Student: The target is a LysR family transcriptional regulator from Enterobacteriaceae, possibly just one domain: MSAQDRQTLSLPSLRNLQAFIAVANALSIHQAAEQLNVTPSAVSHQIASLESWMGKKLFIRSGKGVQLTPTGEKYLREVSAAMSAIGRATDQIVKEKDNAVLRVHSSPTFGSSCL

The starting binder is an antibody Fv: VH: QVQLQQPGAELVKPGASVKLSCKASGYFDGFYPMHWVKQRPGRGLEWIGRILPLNNNIKYNEKFKSKATLTVDKPSSTAYMQLSSLTSEDSAVYYCARPPRGSRPGSDYWGQGTTLTVSS VL: QAVVTQESALTTSPGETVTLTCRSSTGAVADGGFFNWVQEKPDHLFTGLIGGNGKAFPGVPARFSGSLIGDKAALTITGAQTEDEAIYFCALIYNNAAVFGGGTKLTVL

Computed backbone of the complex, before any changes:
Amino acid sequence: MSAQDRQTLSLPSLRNLQAFIAVANALSIHQAAEQLNVTPSAVSHQIASLESWMGKKLFIRSGKGVQLTPTGEKYLREVSAAMSAIGRATDQIVKEKDNAVLRVHSSPTFGSSCL
Amino acid sequence: QVQLQQPGAELVKPGASVKLSCKASGYFDGFYPMHWVKQRPGRGLEWIGRILPLNNNIKYNEKFKSKATLTVDKPSSTAYMQLSSLTSEDSAVYYCARPPRGSRPGSDYWGQGTTLTVSS
Amino acid sequence: QAVVTQESALTTSPGETVTLTCRSSTGAVADGGFFNWVQEKPDHLFTGLIGGNGKAFPGVPARFSGSLIGDKAALTITGAQTEDEAIYFCALIYNNAAVFGGGTKLTVL
């Protein structure tokens, strides 16, 4: 197993990353939960799961809210860039018109009826 | 990076509705809300509301709840604000804005604004 | 509804340190609220300056810093420059909503 294969298999869950970004934007677990249409306890669990997986604290509890640690600030920058890159790649594929390569893998009806 | 493009001007009649657009030139990240802001000459900024494209979660300023309707069209990377029952009090510059992204500031966090004129 | 209050105008000189303040009428800061700061220059050019962590956004000059003490946010410009002449708005972020202050006109003479 190559080092690249191990790195590809060693990723945090996307759901936990979404919770991380939402909490980082709102600086509040409750506000992030409202934005994501989930419970505050679900968001708390997702953040705790991510921090346990990394072995690093990303947030500091601050009485009524939360703040990013310096590690959390660095991670937010990198994760936001990575999630944007994935979204751009996906969006480009979704917006592409049908090409000759797709005809090899699709029925004649697909090639003639859309996009 | 991501730029927010708005039409420069719209001219409409009282009582009509208008749908203002805000198009992201790049990827329309669903994790960051789109805010809408009103500015009239000599007056400050009024927050109208925001929409989270990920799940269409919307929050309105109560002053605008019956005036404005926020939507997004993810495939076209475009946010919309519809203003209804227009009066001269709705004549203003309207901005869309997003918070800065974590590691990459966009070249613009604010659209250039659409000047809406409501005139008979 | 929250009310956000700012100085209407301040005057400073190049090289001086100036502090702009922003406060909420509701005690929202004690309840997890925070302020963002935005600069408006003459051509309706809006630039985000300070986020909720009190840090300047990337690309913002290092002379800009934010703080939050009690129910007041502060924007500090350490060593003001003539190009800092602008209107500065704060926005209270609380309960998934935003409320803008009236803006502070900073004059640099």
């Amino acid at each position: 197993m190559s080092a690249q294969d191990r790195q590809t298999l060693s990723l945090p869950s996307l759901r936990n990353l979404q919770a991380f970004i939402a909490v980082a934007n709102a600086l509040s677990i409750h506000q992030a939960a409202e934005q994501l249409n989930v419970t505050p306890s679900a968001v708390s669990h997702q953040i705790a799961s991510l921090e346990s997986w990394m072995g690093k604290k990303l947030f500091i509890r601050s009485g009524k809210g939360v703040q990013l640690t310096p590690t959390g600030e660095k991670y937010l920058r990198e994760v936001s860039a990575a999630m944007s890159a994935i979204g751009r790649a996906t969006d480009q594929i979704v917006k592409e018109k049908d090409n000759a390569v797709l005809r090899v893998h699709s029925s004649p009806t697909f090639g003639s009826s859309c996009l | 990076q991501v730029q927010l493009q708005q039409p420069g001007a719209e001219l409409v009649k009282p009582g009509a509705s208008v749908k203002l657009s805000c198009k992201a030139s790049g990827y329309f990240d669903g994790f960051y809300p789109m805010h809408w802001v009103k500015q009239r000459p000599g007056r400050g900024l009024e927050w109208i509301g925001r929409i989270l494209p990920l799940n269409n979660n919307i929050k309105y300023n109560e002053k605008f709840k019956s005036k404005a309707t926020l939507t997004v069209d993810k495939p076209s990377s475009t946010a919309y604000m519809q203003l209804s029952s227009l009066t001269s009090e709705d004549s203003a510059v309207y901005y869309c804005a997003r918070p800065p992204r974590g590691s990459r500031p966009g070249s613009d966090y604010w659209g250039q604004g659409t000047t809406l004129t409501v005139s008979s | 509804q929250a009310v956000v209050t700012q100085e209407s105008a301040l005057t400073t000189s190049p090289g001086e340190t100036v502090t702009l303040t922003c406060r909420s009428s509701t005690g929202a800061v004690a309840d997890g609220g925070f302020f963002n700061w935005v600069q408006e220059k003459p051509d309706h050019l809006f630039t985000g300056l300070i986020g909720g962590n009190g840090k300047a956004f990337p690309g913002v000059p290092a002379r800009f810093s934010g703080s939050l003490i009690g129910d007041k946010a502060a924007l500090t410009i350490t060593g003001a420059q003539t190009e800092d002449e602008a209107i500065y708005f704060c926005a209270l972020i609380y309960n998934n909503a935003a409320v803008f202050g009236g803006g502070t006109k900073l004059t640099v003479l």

Where do they meet?

Tutor: Mostly on the target's helices, around Q18 to Q35 and L76 to K95, and on nearby loops. HC and LC mark the binder's heavy and light chains, each numbered sequentially; residues without a chain label are the target's. Every structure and outcome here is a computed prediction, not a laboratory measurement. Each trial is compared with the baseline, the best design so far.

Student: Should HC L52M+R101V with LC I93Q+A97L be avoided?

Tutor: No, predicted binding improves, and this becomes the baseline. In CDR-H3, HC R101 hydrogen-bonds to S84 but lies near the positive R88; valine rests against S80 and S84, plausibly relieving repulsion. HC M52 touches Q35 less than leucine does, and neither LC position makes steady contact. No single mutation can be credited.

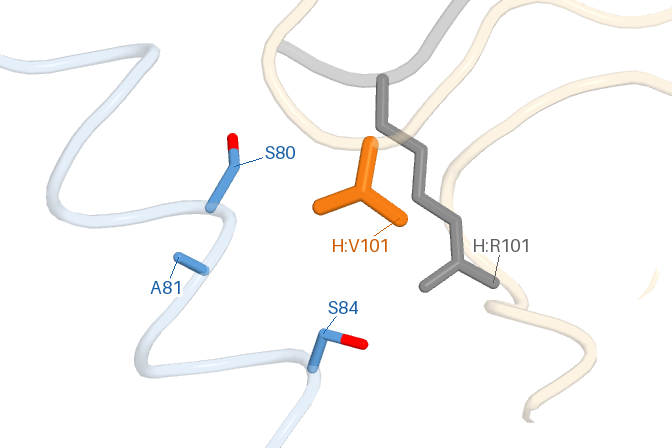
HC R101V beside S80, A81 and S84, with the old side chain gray, the new one orange and target residues blue. Only one of the repeated predictions is pictured each time, with dashes for its possible hydrogen bonds; the description keeps to bonds found in a majority of the models.

Student: Suppose HC G30R+P99I were present. Would this be a poorer binder?

Tutor: No, a better one in the predictions, so both carry forward. Arginine gives CDR-H1 a salt bridge to D91 where glycine has no steady contact, while HC 99 stays uninvolved. HC R104 and HC P105 gain packing on L76 and R77, though hydrogen bonds to S80 and K95 go. The bridge is a likely contributor, but is not isolated.

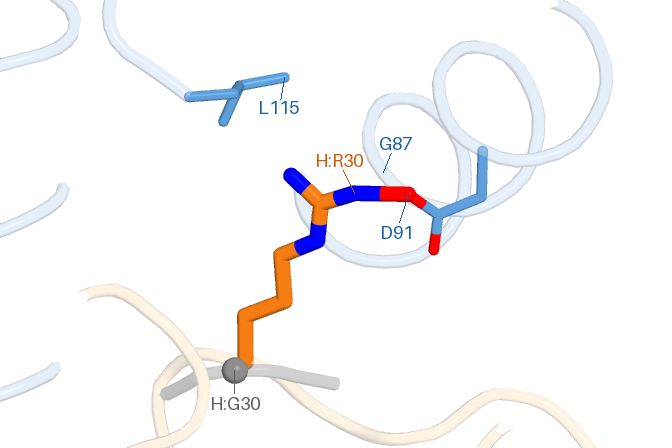
HC G30R with the target's G87, D91 and L115.

Student: Is complex formation favoured or disfavoured by HC V101I with LC N96D?

Tutor: Strongly disfavoured, by prediction. In CDR-L3, LC N96 hydrogen-bonds to Q31, E34 and Q35; aspartate loses those bonds and sets a negative charge near E34. HC V101, which lies against N25 and A26 in this baseline, gives way to an isoleucine that only grazes them. Either change could be responsible.

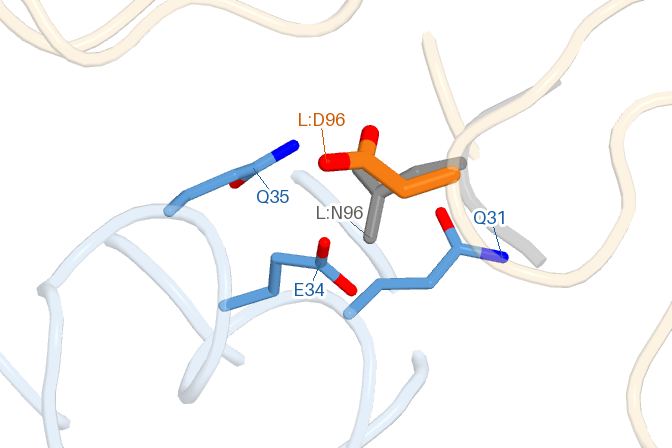
LC N96D with the target's Q31, E34 and Q35.

Student: Should LC A30D be avoided?

Tutor: Not necessarily; it is predicted to be neutral, and the baseline stays. Alanine and aspartate alike only brush K64 from CDR-L1, so the added charge forms no salt bridge.

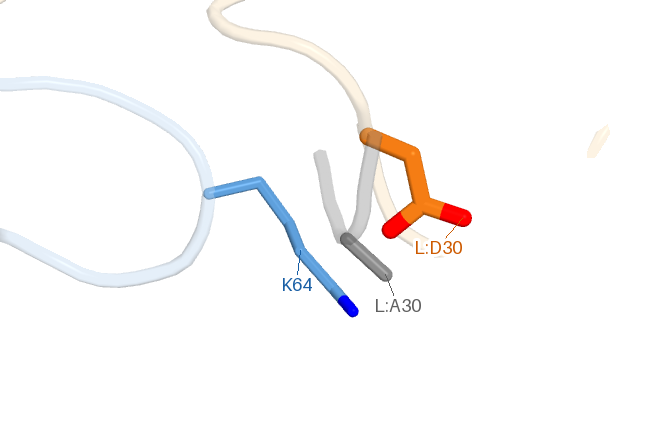
LC A30D beside the target's K64.

Student: Suppose LC N96R were present. Would the binder be poorer?

Tutor: Yes, far poorer in the predictions. Arginine might seem a match for E34, but the complex has no reliable placement, so its contacts are unknown. Both this and the aspartate variant fare badly, suggesting that the spot suits a compact, neutral amide that donates and accepts hydrogen bonds.

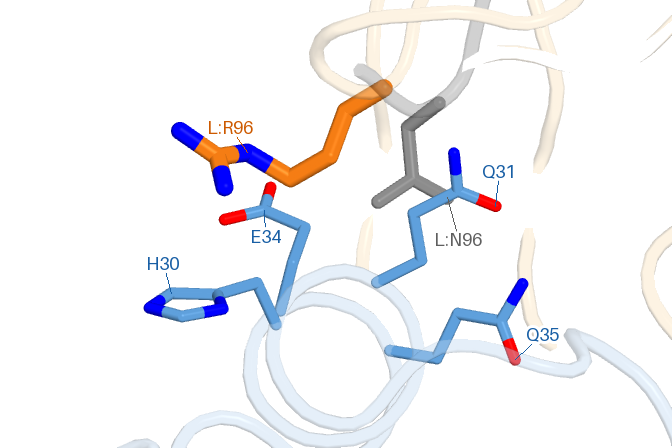
LC N96R with the target's H30, Q31, E34 and Q35.

Student: Does HC F31T favour or disfavour complex formation?

Tutor: It is predicted to disfavour it strongly. The phenylalanine in CDR-H1 nestles against Q18, I21 and M83. Threonine keeps I21 and the backbone bond to N25, and adds a hydrogen bond to S80, but loses Q18 and M83. A small polar group apparently cannot replace the ring's broad nonpolar surface.

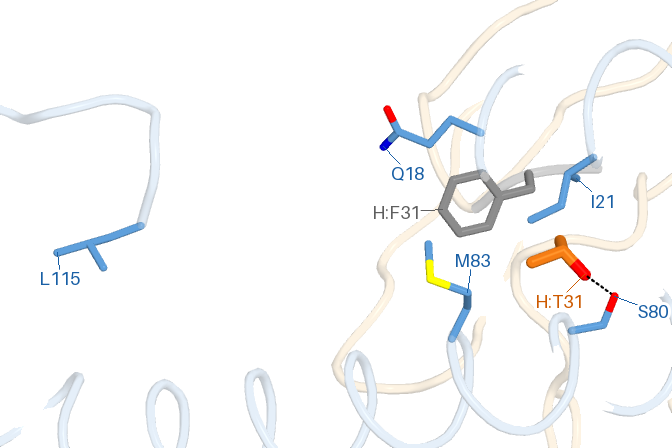
HC F31T with the target's Q18, I21, S80, M83 and L115.

Student: Should HC N57S be avoided?

Tutor: Yes, predicted binding drops sharply. From CDR-H2, asparagine hydrogen-bonds to N37 and the backbone of E34, and leans on Q35. Serine hardly reaches them, probably because it is too short.

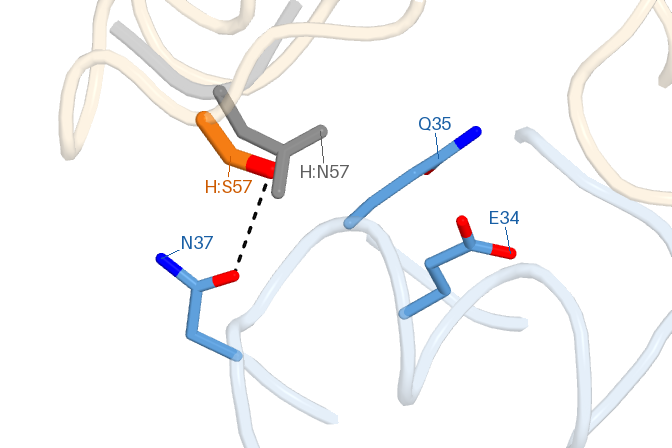
HC N57S with the target's E34, Q35 and N37.

Student: With HC L54K, would this be a poorer binder?

Tutor: Yes, a much poorer one is predicted, with no dependable pose. This CDR-H2 leucine only skims Q18 and L36, so its contacts don't explain the size of the loss. Perhaps a charge is poorly tolerated there.

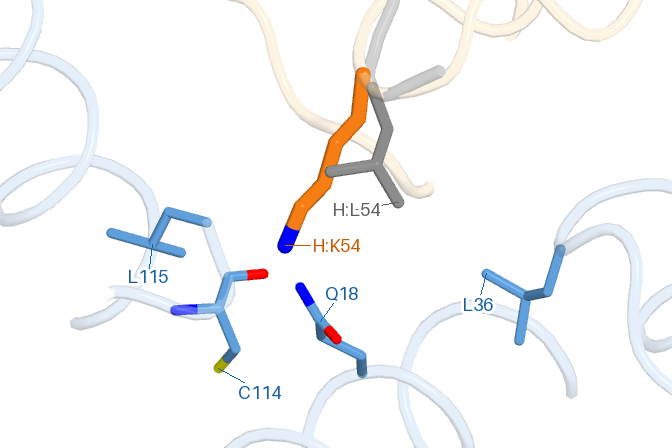
HC L54K laid onto the baseline's pose, with the target's Q18, L36, C114 and L115.

Student: Is complex formation favoured or disfavoured by HC S103D?

Tutor: Neither; predicted formation is about the same, so serine stays. It just brushes L68 from CDR-H3. Aspartate sits near the like-charged E73, while HC V101 gains contact with L27, and any effects may offset each other.

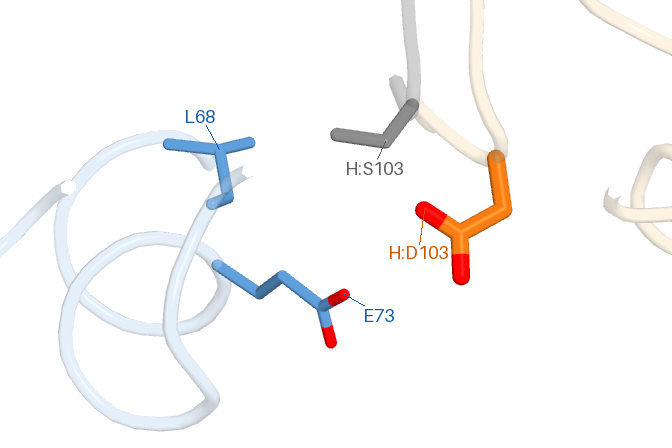
HC S103D with the target's L68 and E73.

Student: Should HC M52N with LC A30D+D31E+N53M be avoided?

Tutor: Yes, modelled binding falls steeply. HC N52 trades packing on Q35 for a bond to its backbone. LC D30 takes over the K64 salt bridge from LC 31, and LC M53 in CDR-L2 settles on Q67, where asparagine makes only slight contact. Elsewhere, HC Y32 gains contacts, but HC F31 loses its bond to N25 and HC R104 leaves L76. LC A30D alone is neutral, which points to the other mutations or their combination.

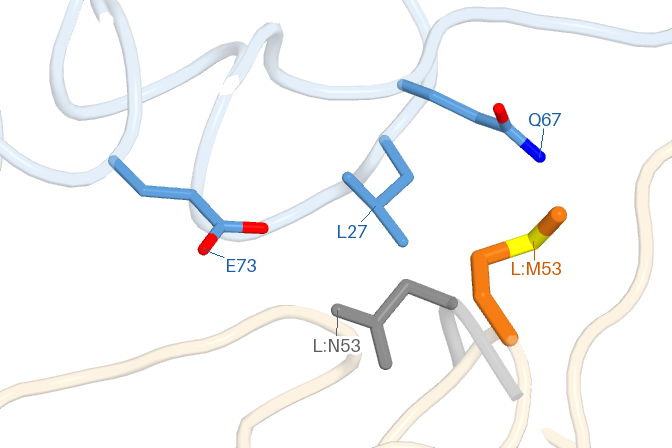
LC N53M with the target's L27, Q67 and E73.

Student: Suppose HC G102N were present. Would binding be poorer?

Tutor: No, it is predicted to be better, and this is the new baseline. Glycine in CDR-H3 scarcely meets A24, N25 and L27, whereas asparagine hydrogen-bonds to the backbone of A24. HC V101 shifts from N25 to L27, and HC P105 leaves R77. The amide plausibly anchors the loop at the helix end, where backbone carbonyls are often available.

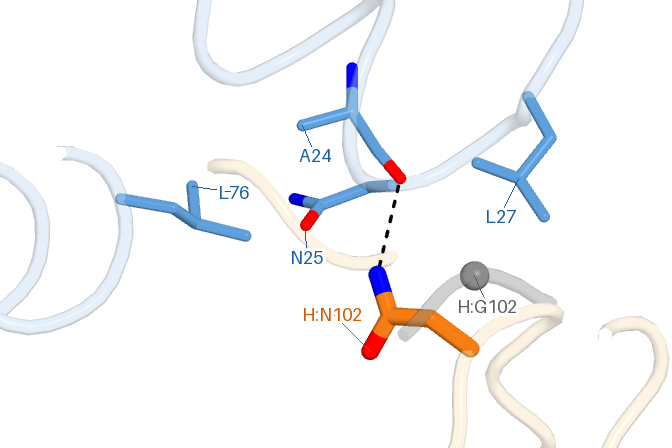
HC G102N with the target's A24, N25, L27 and L76.

Student: Is complex formation favoured or disfavoured by HC Y32Q?

Tutor: Favoured in the predictions, so it joins the baseline. The CDR-H1 tyrosine both packs against N25 and hydrogen-bonds to it; glutamine keeps only the packing. The contacts don't account for the gain.

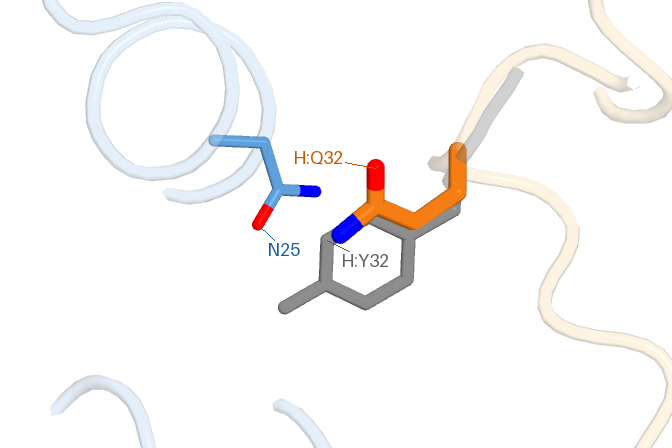
HC Y32Q beside the target's N25.

Student: Should HC V101W with LC D31Y be avoided?

Tutor: Yes, expected binding drops a great deal. Valine lies against A26 and L27, tryptophan against N25 and A26. Neighbouring HC N102 loses its backbone bond and packing with N25, and LC N53 leaves L27. LC 31 only grazes K64 either way. The bulky ring may displace CDR-H3, though the mutations aren't separated.

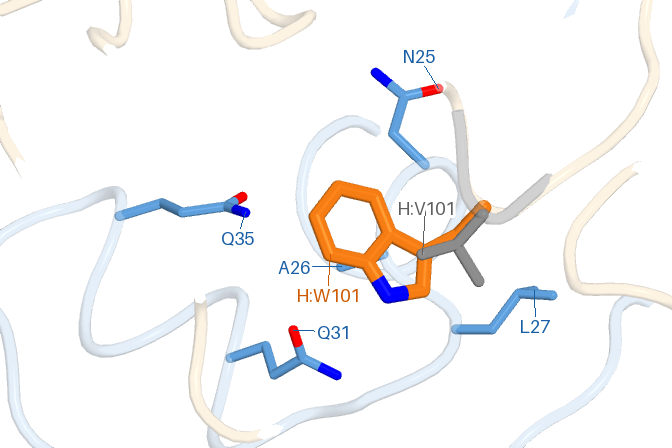
HC V101W with the target's N25, A26, L27, Q31 and Q35.

Student: Suppose HC K59A were present. Would this be a poorer binder?

Tutor: Yes, a poorer one by prediction. The CDR-H2 lysine forms a salt bridge with E34, which alanine cannot. HC N57 also loses its hold on Q35 and N37, so the bridge may help position that loop.

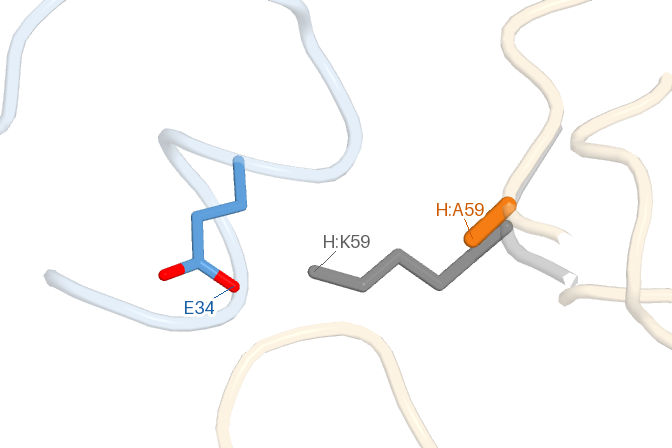
HC K59A beside the target's E34.

Student: Does LC F34Y favour or disfavour complex formation?

Tutor: Neither; the prediction barely moves, and phenylalanine stays. Its packing on L27 from CDR-L1 is exchanged for a tyrosine hydrogen bond to that residue's backbone, and LC N53 loses contact with L27. It looks like an even trade.

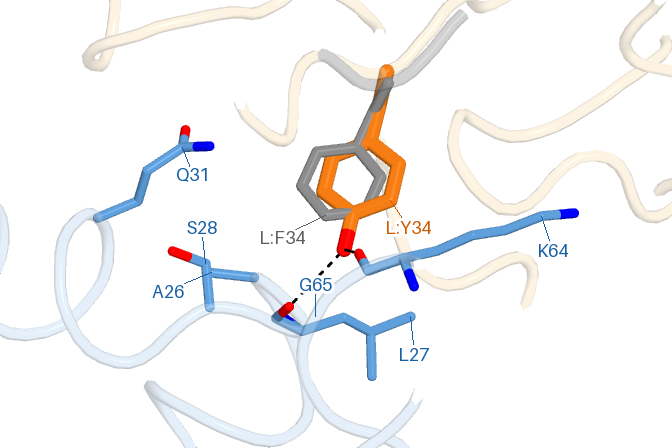
LC F34Y with the target's A26, L27, S28, Q31, K64 and G65.

Student: Which design is best overall?

Tutor: The one with HC G30R+Y32Q+L52M+P99I+R101V+G102N and LC I93Q+A97L. It is predicted to bind far better than the start, with a confidently modelled interface.

Its sequence is: VH: QVQLQQPGAELVKPGASVKLSCKASGYFDRFQPMHWVKQRPGRGLEWIGRIMPLNNNIKYNEKFKSKATLTVDKPSSTAYMQLSSLTSEDSAVYYCARIPVNSRPGSDYWGQGTTLTVSS VL: QAVVTQESALTTSPGETVTLTCRSSTGAVADGGFFNWVQEKPDHLFTGLIGGNGKAFPGVPARFSGSLIGDKAALTITGAQTEDEAIYFCALQYNNLAVFGGGTKLTVL

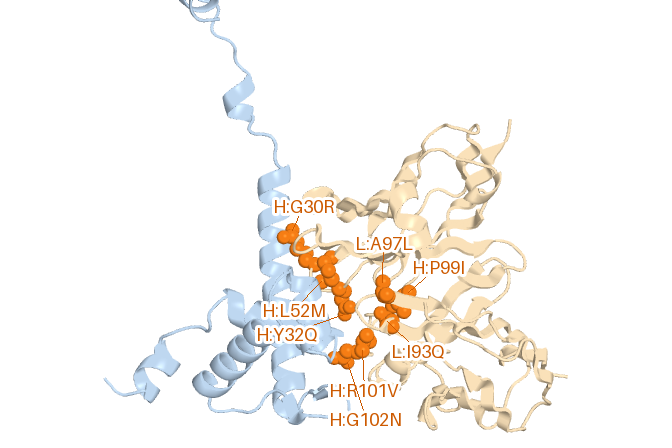
The whole final complex, with the target pale blue, the binder pale orange and side chains that differ from the start as orange spheres.

Student: So what does this target want from a binder?

Tutor: The predictions favour a large nonpolar ring at HC 31 against I21 and M83, and neutral amides around the target's polar groups: LC N96 and HC N57 along Q31 to N37, HC N102 at the backbone of A24, and HC Q32 beside N25. They favour a positive charge at HC 59 for E34. Arginine at HC 30 for D91 and a compact valine at HC 101 also look suitable, though both arrive with other mutations.

They argue against shrinking HC 31 or HC 57, removing HC K59, placing lysine at HC 54 or a charge at LC 96, and, less certainly, enlarging HC 101. LC 30, LC 34 and HC 103 tolerate the single mutations tried. A new hydrogen bond or salt bridge is no guarantee of better predicted binding, especially when existing packing is given up.